The target was the ribosomal processing cysteine protease Prp from Selenomonadales. Its binding site was a largely nonpolar helical surface, bordered by charged residues and an exposed strand edge.

Target sequence: MISVEIFTNADGMIIGYRVKGHSGTAEHGHDIVCAGVSALTQSALLGIMEYLHRTVIYDIASGNLEMRFSEPPDDCTEAILRTMYMGLAEIEKISPKDIQIQEVKG

Starting design, a three-helix minibinder of 89 residues: SVNKGSMSVEELIEKLAADWAKFAAMLKELRAKREKKKDSDDEEEKKEIEKQLRIAEKVVETLKAAHGPLAKEGGKNARVFRDFFAAVQ

Structure prediction before any mutation:
Amino acid sequence: MISVEIFTNADGMIIGYRVKGHSGTAEHGHDIVCAGVSALTQSALLGIMEYLHRTVIYDIASGNLEMRFSEPPDDCTEAILRTMYMGLAEIEKISPKDIQIQEVKG
Amino acid sequence: SVNKGSMSVEELIEKLAADWAKFAAMLKELRAKREKKKDSDDEEEKKEIEKQLRIAEKVVETLKAAHGPLAKEGGKNARVFRDFFAAVQ
């Protein structure tokens, strides 16, 4: 089970995310979900850092990924992260036993 | 703007390139498996292959929507996206 937390501010904009469990305990038919979640979440981080040049705090270790903005989100960061969220939601819809997504305020 | 993280940007780029190459190889393998098994009587295996392909192809669609324009740029960091999209064609 991959756990995804999407952190939002009072305006509903994404201010960060956390991914747990996507590489530590592979189960039957789980590998493509893990690879897909990694592709979506890591590419969003790179896009924010290297295309948009926004300042973030991030941690990538042992099948976990966490990112938070060090500055306010904007329409460009929201476009990347909301698109990432939509892709993760499609994976959850196809394979609900392998991924769970939560929105968390703060 | 300065980023703070558990690994350098260069290390992140190398990690992404490796992980994306694995994903692209999985997608290529799934496409070949669907073709090889298209006439198989094993309906449960065919359904599992299609499910995994739906996941993989949705990921590609999402990445193209989010990052496709970046892959067309000539910058060093755009190379990671460009190589990935070429590999999943």

Structures and outcomes alike were computed, with nothing measured in a laboratory. Each trial made one edit to the working design, the best binder up to that point, and was compared with it. Only improvements were carried forward.

The first trial put alanine in place of Asn77, a helix 3 residue that hydrogen-bonded to the target's Glu50. The edit increased the binder's predicted affinity and was kept. Alanine touched target Leu46 and Glu50, while binder His67 gained a hydrogen bond to target Ser43 and binder Glu48 reached target His28. A small nonpolar side chain may have let the helices settle closer.

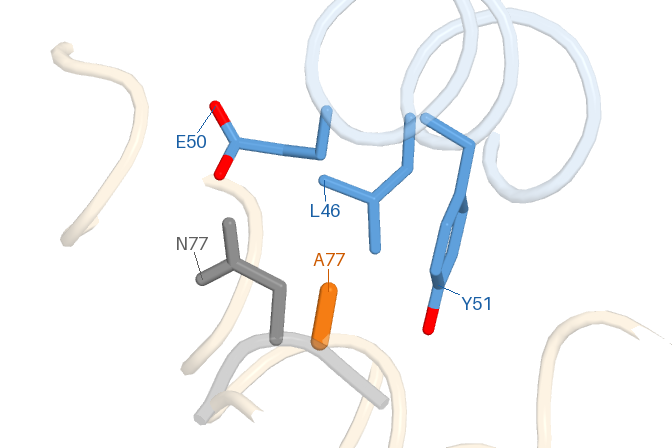
Alanine (orange) in place of the binder's Asn77 (gray), with target Leu46, Glu50 and Tyr51 in blue. Throughout, dashed lines are the polar contacts of just the one model drawn; a bond that most other predictions lack is treated as absent in the text.

Lysine was tried in place of Arg54, which lay against target Ile94 from helix 2. Modelled binding was preserved. Lysine met the same isoleucine, probably because both side chains have a long aliphatic stem.

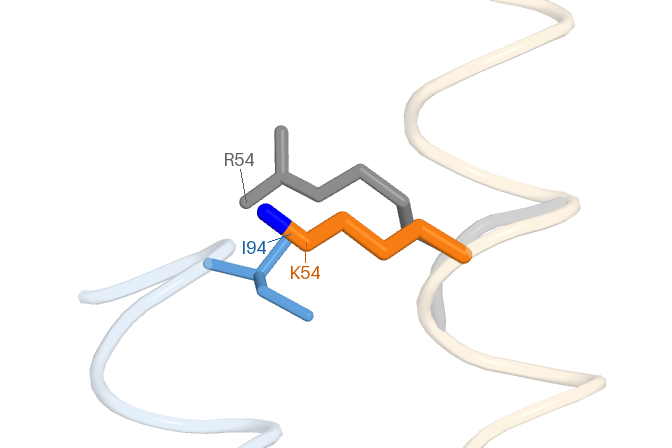
Lysine in place of Arg54, beside target Ile94.

Arginine in place of Val2 altered an N-terminal loop residue that only grazed target Val56 and Ile57. The computed hold was neither tighter nor looser. Arginine merely brushed target Thr55, suggesting a peripheral position.

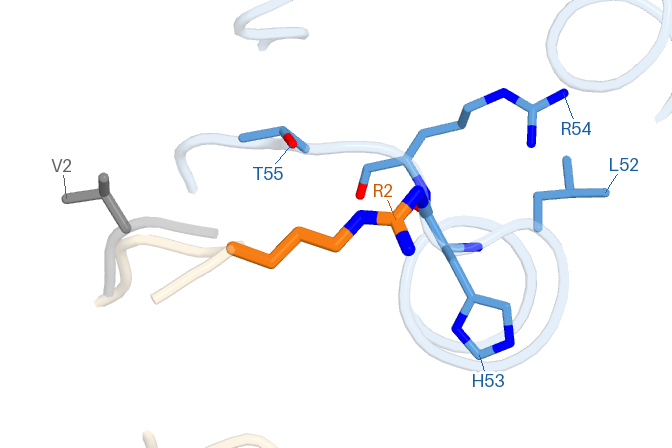
Arginine in place of Val2 near target Arg54 and Thr55, with the old binder laid onto the new pose.

In helix 1, Leu12 touched target Leu45 and Ile60. Introducing tyrosine in its place left predicted affinity about the same. Tyrosine kept both contacts, reached target Gln42, Leu46 and Met49, and hydrogen-bonded to the Gln42 backbone. The contacts did not explain why this wider reach brought no gain.

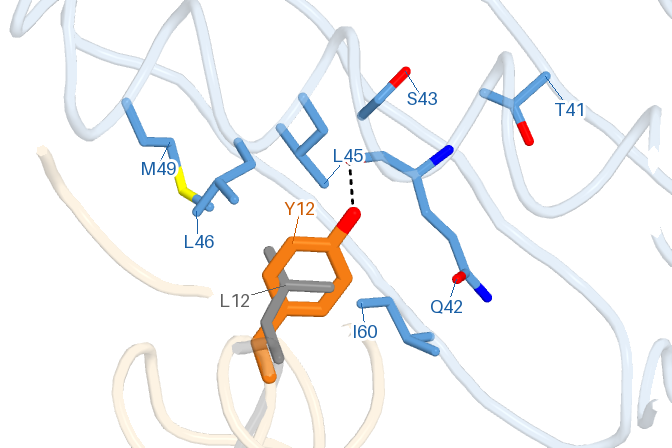
Tyrosine in place of Leu12, among target Gln42, Leu45, Leu46, Met49 and Ile60.

Glutamate went in place of Ala78, a helix 3 residue without a consistent target contact. Computed binding was diminished. Glutamate found no partner either, and although binder His67 lost its hydrogen bond to target Ser43, the contacts gave no clear cause.

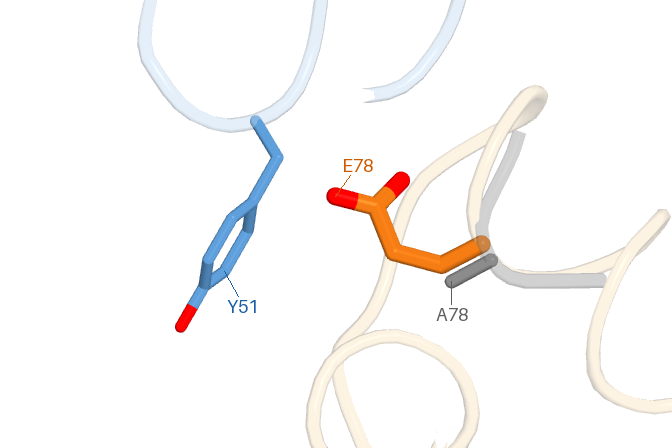
Glutamate in place of Ala78, shown with target Tyr51.

Phenylalanine was tested in place of His67, the helix 2 residue that touched and hydrogen-bonded to target Ser43. The predicted grip hardly changed. The new ring lay against target Ser43 and Ile80, so nonpolar contact may have offset the missing bond.

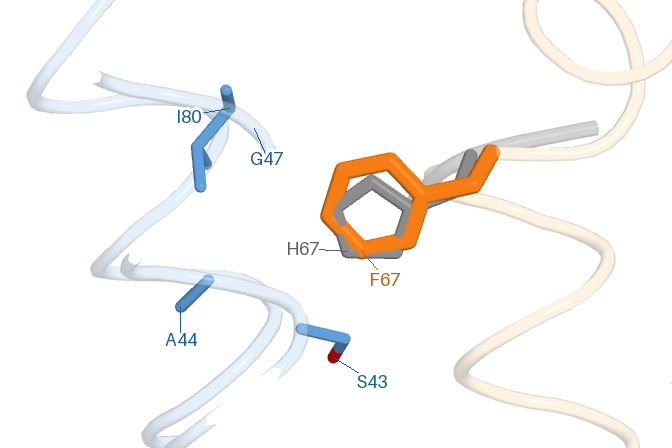
Phenylalanine in place of His67, with target Ser43, Ala44, Gly47 and Ile80.

Also in helix 2, Thr62 met target Leu40, Thr83 and Gly87. Leucine in its place left modelled affinity essentially unchanged. It exchanged the Leu40 contact for one with target Met86, apparently an even trade of nonpolar surfaces.

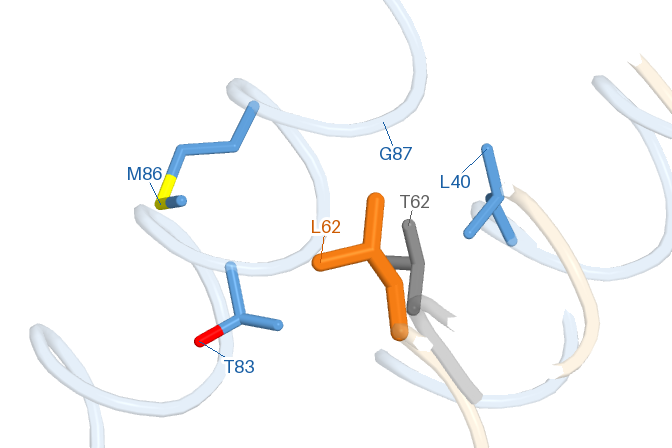
Leucine in place of Thr62, with target Leu40, Thr83, Met86 and Gly87.

Aspartate was put in place of Gln52, which reached from helix 2 to target Gly29 and Ile32. Predicted binding was maintained. The shorter side chain kept only Ile32, and binder Glu48 parted from target His28, suggesting that contact with this target loop mattered little.

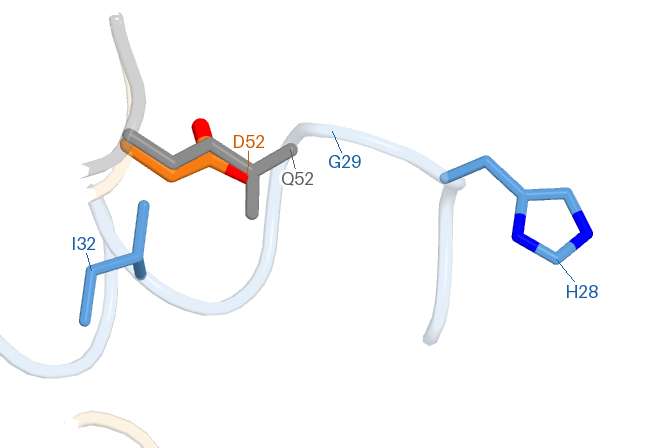
Aspartate in place of Gln52, near target His28, Gly29 and Ile32.

In the binder's N-terminal loop, Met7 touched target Ile60 and hydrogen-bonded through its backbone to target Tyr58. With leucine in its place, the modelled hold was no tighter or looser. Both interactions survived, as seemed reasonable for a swap between similar hydrophobic residues.

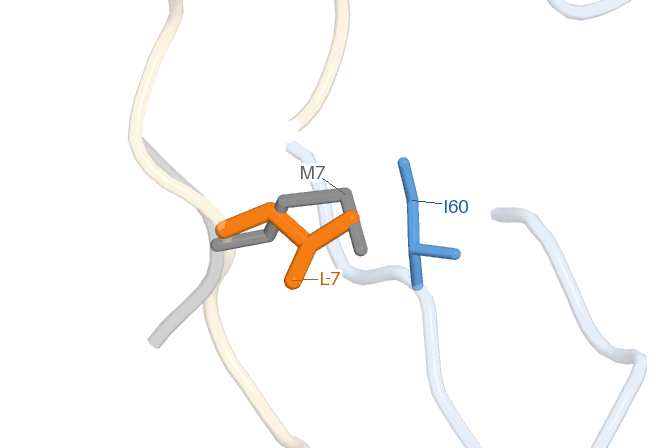
Leucine in place of Met7, beside target Ile60.

Phe81, in helix 3, rested against target Ser43. Introducing leucine in its place had little effect on computed affinity. Leucine made no lasting target contact, while binder His67 gained a hydrogen bond to the Ser43 backbone. Either the ring had contributed little or the new bond compensated.

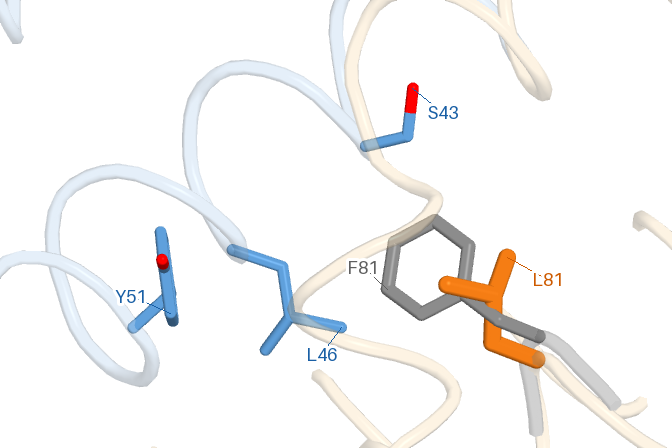
Leucine in place of Phe81, with target Ser43, Leu46 and Tyr51.

Phenylalanine was tried in place of Leu70, a helix 2 residue touching target Tyr51. Predicted binding was enhanced, and the edit joined Ala77 in the working design. Phenylalanine contacted both Glu50 and Tyr51 of the target, and its broad, flat ring probably covered the tyrosine and the glutamate's stem more fully.

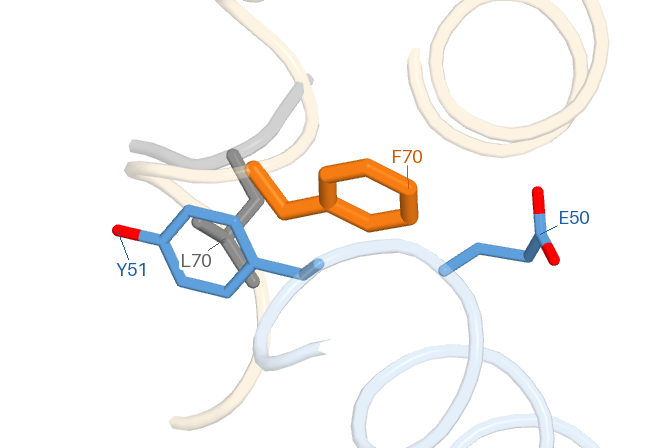
Phenylalanine in place of Leu70, beside target Glu50 and Tyr51.

Glutamine went in place of Leu63, which faced target Ala39 and Leu40 from helix 2. The computed hold stayed about the same. Glutamine kept the Leu40 contact and hydrogen-bonded to the target's Ala39 backbone and Ser43, while binder His67 lost its bond to that serine. Finding polar partners may have just repaid the cost of burying an amide.

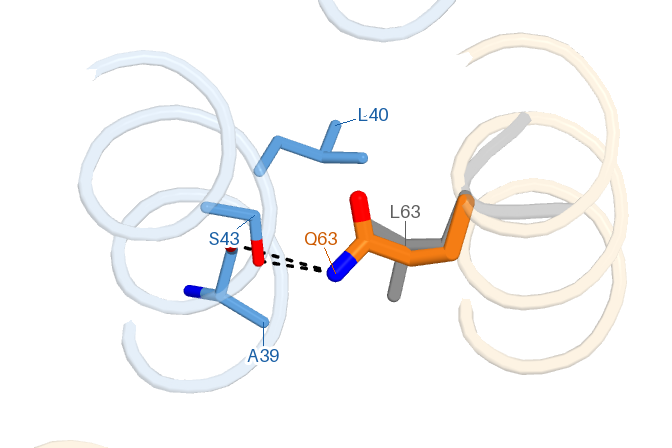
Glutamine in place of Leu63, with target Ala39, Leu40 and Ser43.

Asparagine was then introduced in place of Phe70, whose ring spanned target Glu50 and Tyr51. This decreased predicted affinity, so phenylalanine stayed. The small polar side chain reached only Tyr51, supporting the inference that this patch favored broad nonpolar cover.

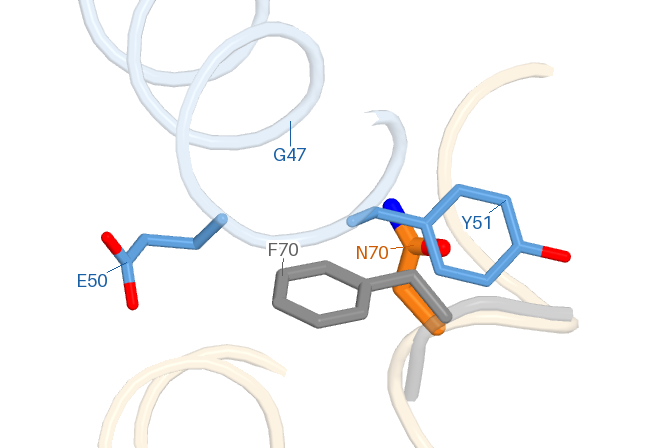
Asparagine in place of Phe70, with target Gly47, Glu50 and Tyr51.

Lysine was tested in place of Val59, a helix 2 residue seated against target Gly36, Leu40 and Ile91. Modelled binding was greatly diminished. Lysine touched target Gly36 and Ala39 but lost Leu40 and Ile91, and the binder's Phe23, Met26 and Leu63 also shed contacts, although its Ile55 reached target Val33. A long, charged side chain probably could not fit this nonpolar hollow without disturbing its neighbors.

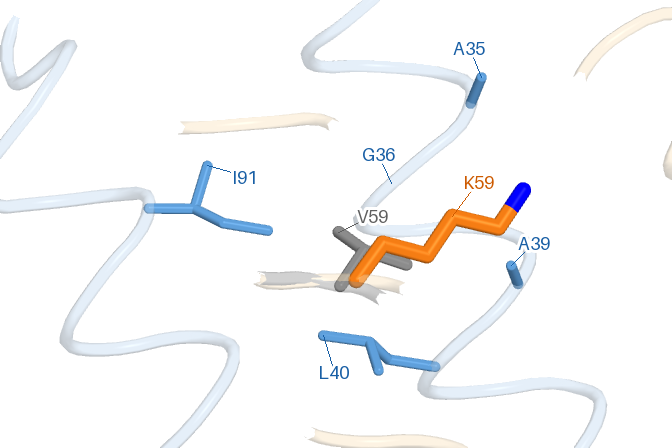
Lysine in place of Val59, among target Gly36, Ala39, Leu40 and Ile91.

Glycine was put in place of Leu12, the helix 1 contact for target Leu45 and Ile60. The predicted hold was looser. Glycine maintained no contact with the target, suggesting that the position needed the bulk that leucine or tyrosine supplied. Its flexibility may also have weakened the helix.

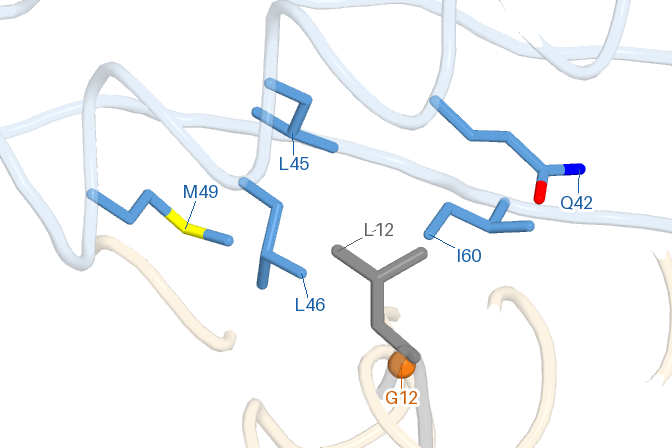
Glycine in place of Leu12, with target Leu45, Leu46, Met49 and Ile60.

The binder's Thr62 still lay against target Leu40, Thr83 and Gly87. Arginine in its place left expected affinity roughly unchanged. It traded Leu40 for target Met86 and formed a salt bridge with target Glu90. That pairing may have gained little because it required restraining a flexible side chain and displacing water.

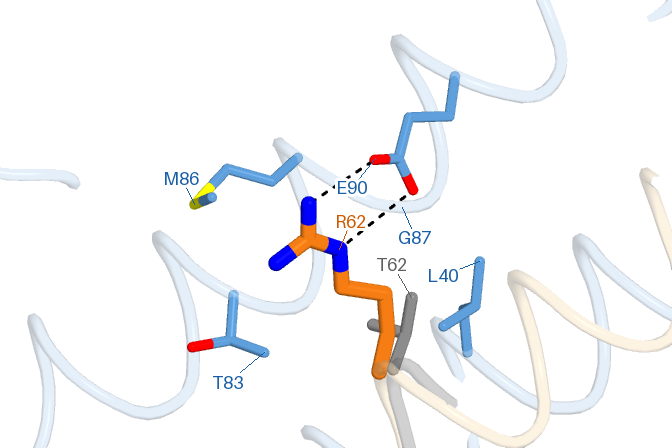
Arginine in place of Thr62, with target Thr83, Met86, Gly87 and Glu90.

Leucine was tried in place of Trp20, which contacted target Ala39 and Ser43 from helix 1. Computed binding was enhanced, and the edit was kept. Leucine touched only Ala39, and binder His67 lost its hydrogen bond to Ser43, so the contacts did not account for the gain. Tryptophan may have been too bulky for this closely fitted spot.

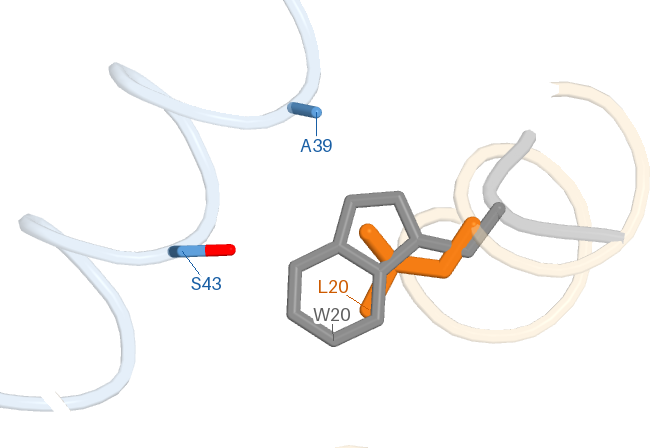
Leucine in place of Trp20, beside target Ala39 and Ser43.

Phenylalanine went in place of Lys4, a loop residue that touched target Ile57 and formed backbone hydrogen bonds with target Val56 and Tyr58. The modelled hold was neither tighter nor looser. Phenylalanine kept the Ile57 contact but lost those bonds, while binder Leu12 reached target Gln42. The contacts left it unclear why the loss cost so little.

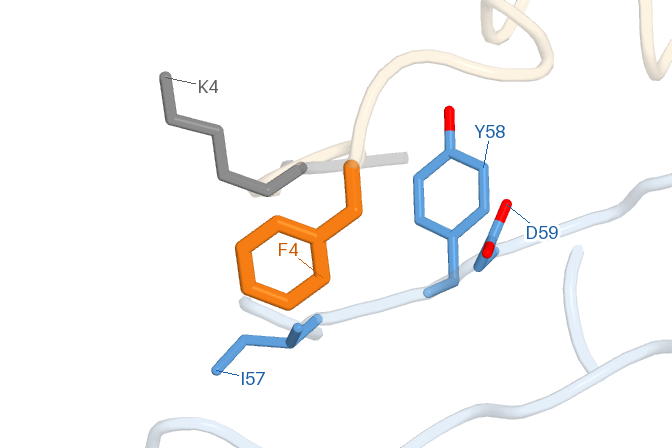
Phenylalanine in place of Lys4 near target Ile57, Tyr58 and Asp59, with the old binder laid onto the new pose.

The best design overall carried alanine in place of Asn77, phenylalanine in place of Leu70 and leucine in place of Trp20. Its predicted binding ranked far above that of the starting design, and its interface was modelled with confidence.

Final sequence: SVNKGSMSVEELIEKLAADLAKFAAMLKELRAKREKKKDSDDEEEKKEIEKQLRIAEKVVETLKAAHGPFAKEGGKAARVFRDFFAAVQ

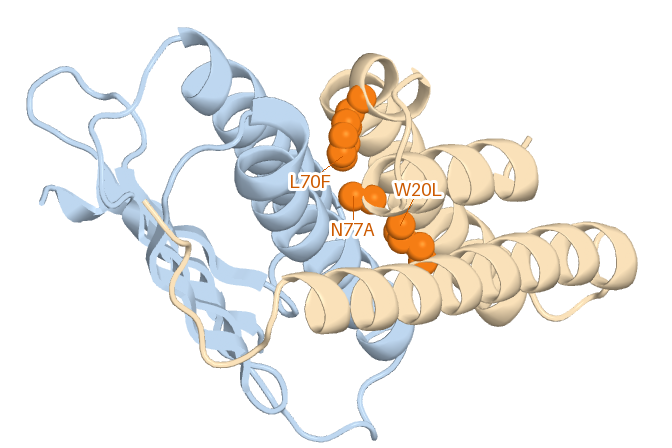
The final complex, with the target in pale blue, the binder in pale orange and the binder's Leu20, Phe70 and Ala77 side chains as orange spheres.

Taken together, the predictions favored nonpolar side chains sized to fit the target's helical face. In the binder, that meant a compact hydrophobe at position 59 against target Gly36 and Leu40, a large one at 12 against Leu45, an aromatic ring at 70 over Glu50 and Tyr51, alanine at 77 beside Leu46, and leucine rather than tryptophan at 20 against Ala39. The binder's Leu16, Phe23, Met26 and Ile55 extended this surface, and its Asn3 and Ser6 hydrogen-bonded to the target's strand edge, though none of these was varied. Binder positions 2, 4, 7, 52, 54, 62, 63, 67 and 81 tolerated the edits tried, and extra hydrogen bonds or a salt bridge did not by themselves ensure a gain. The predictions disfavored glycine at 12, asparagine at 70, glutamate at 78 and, most strongly, lysine at 59.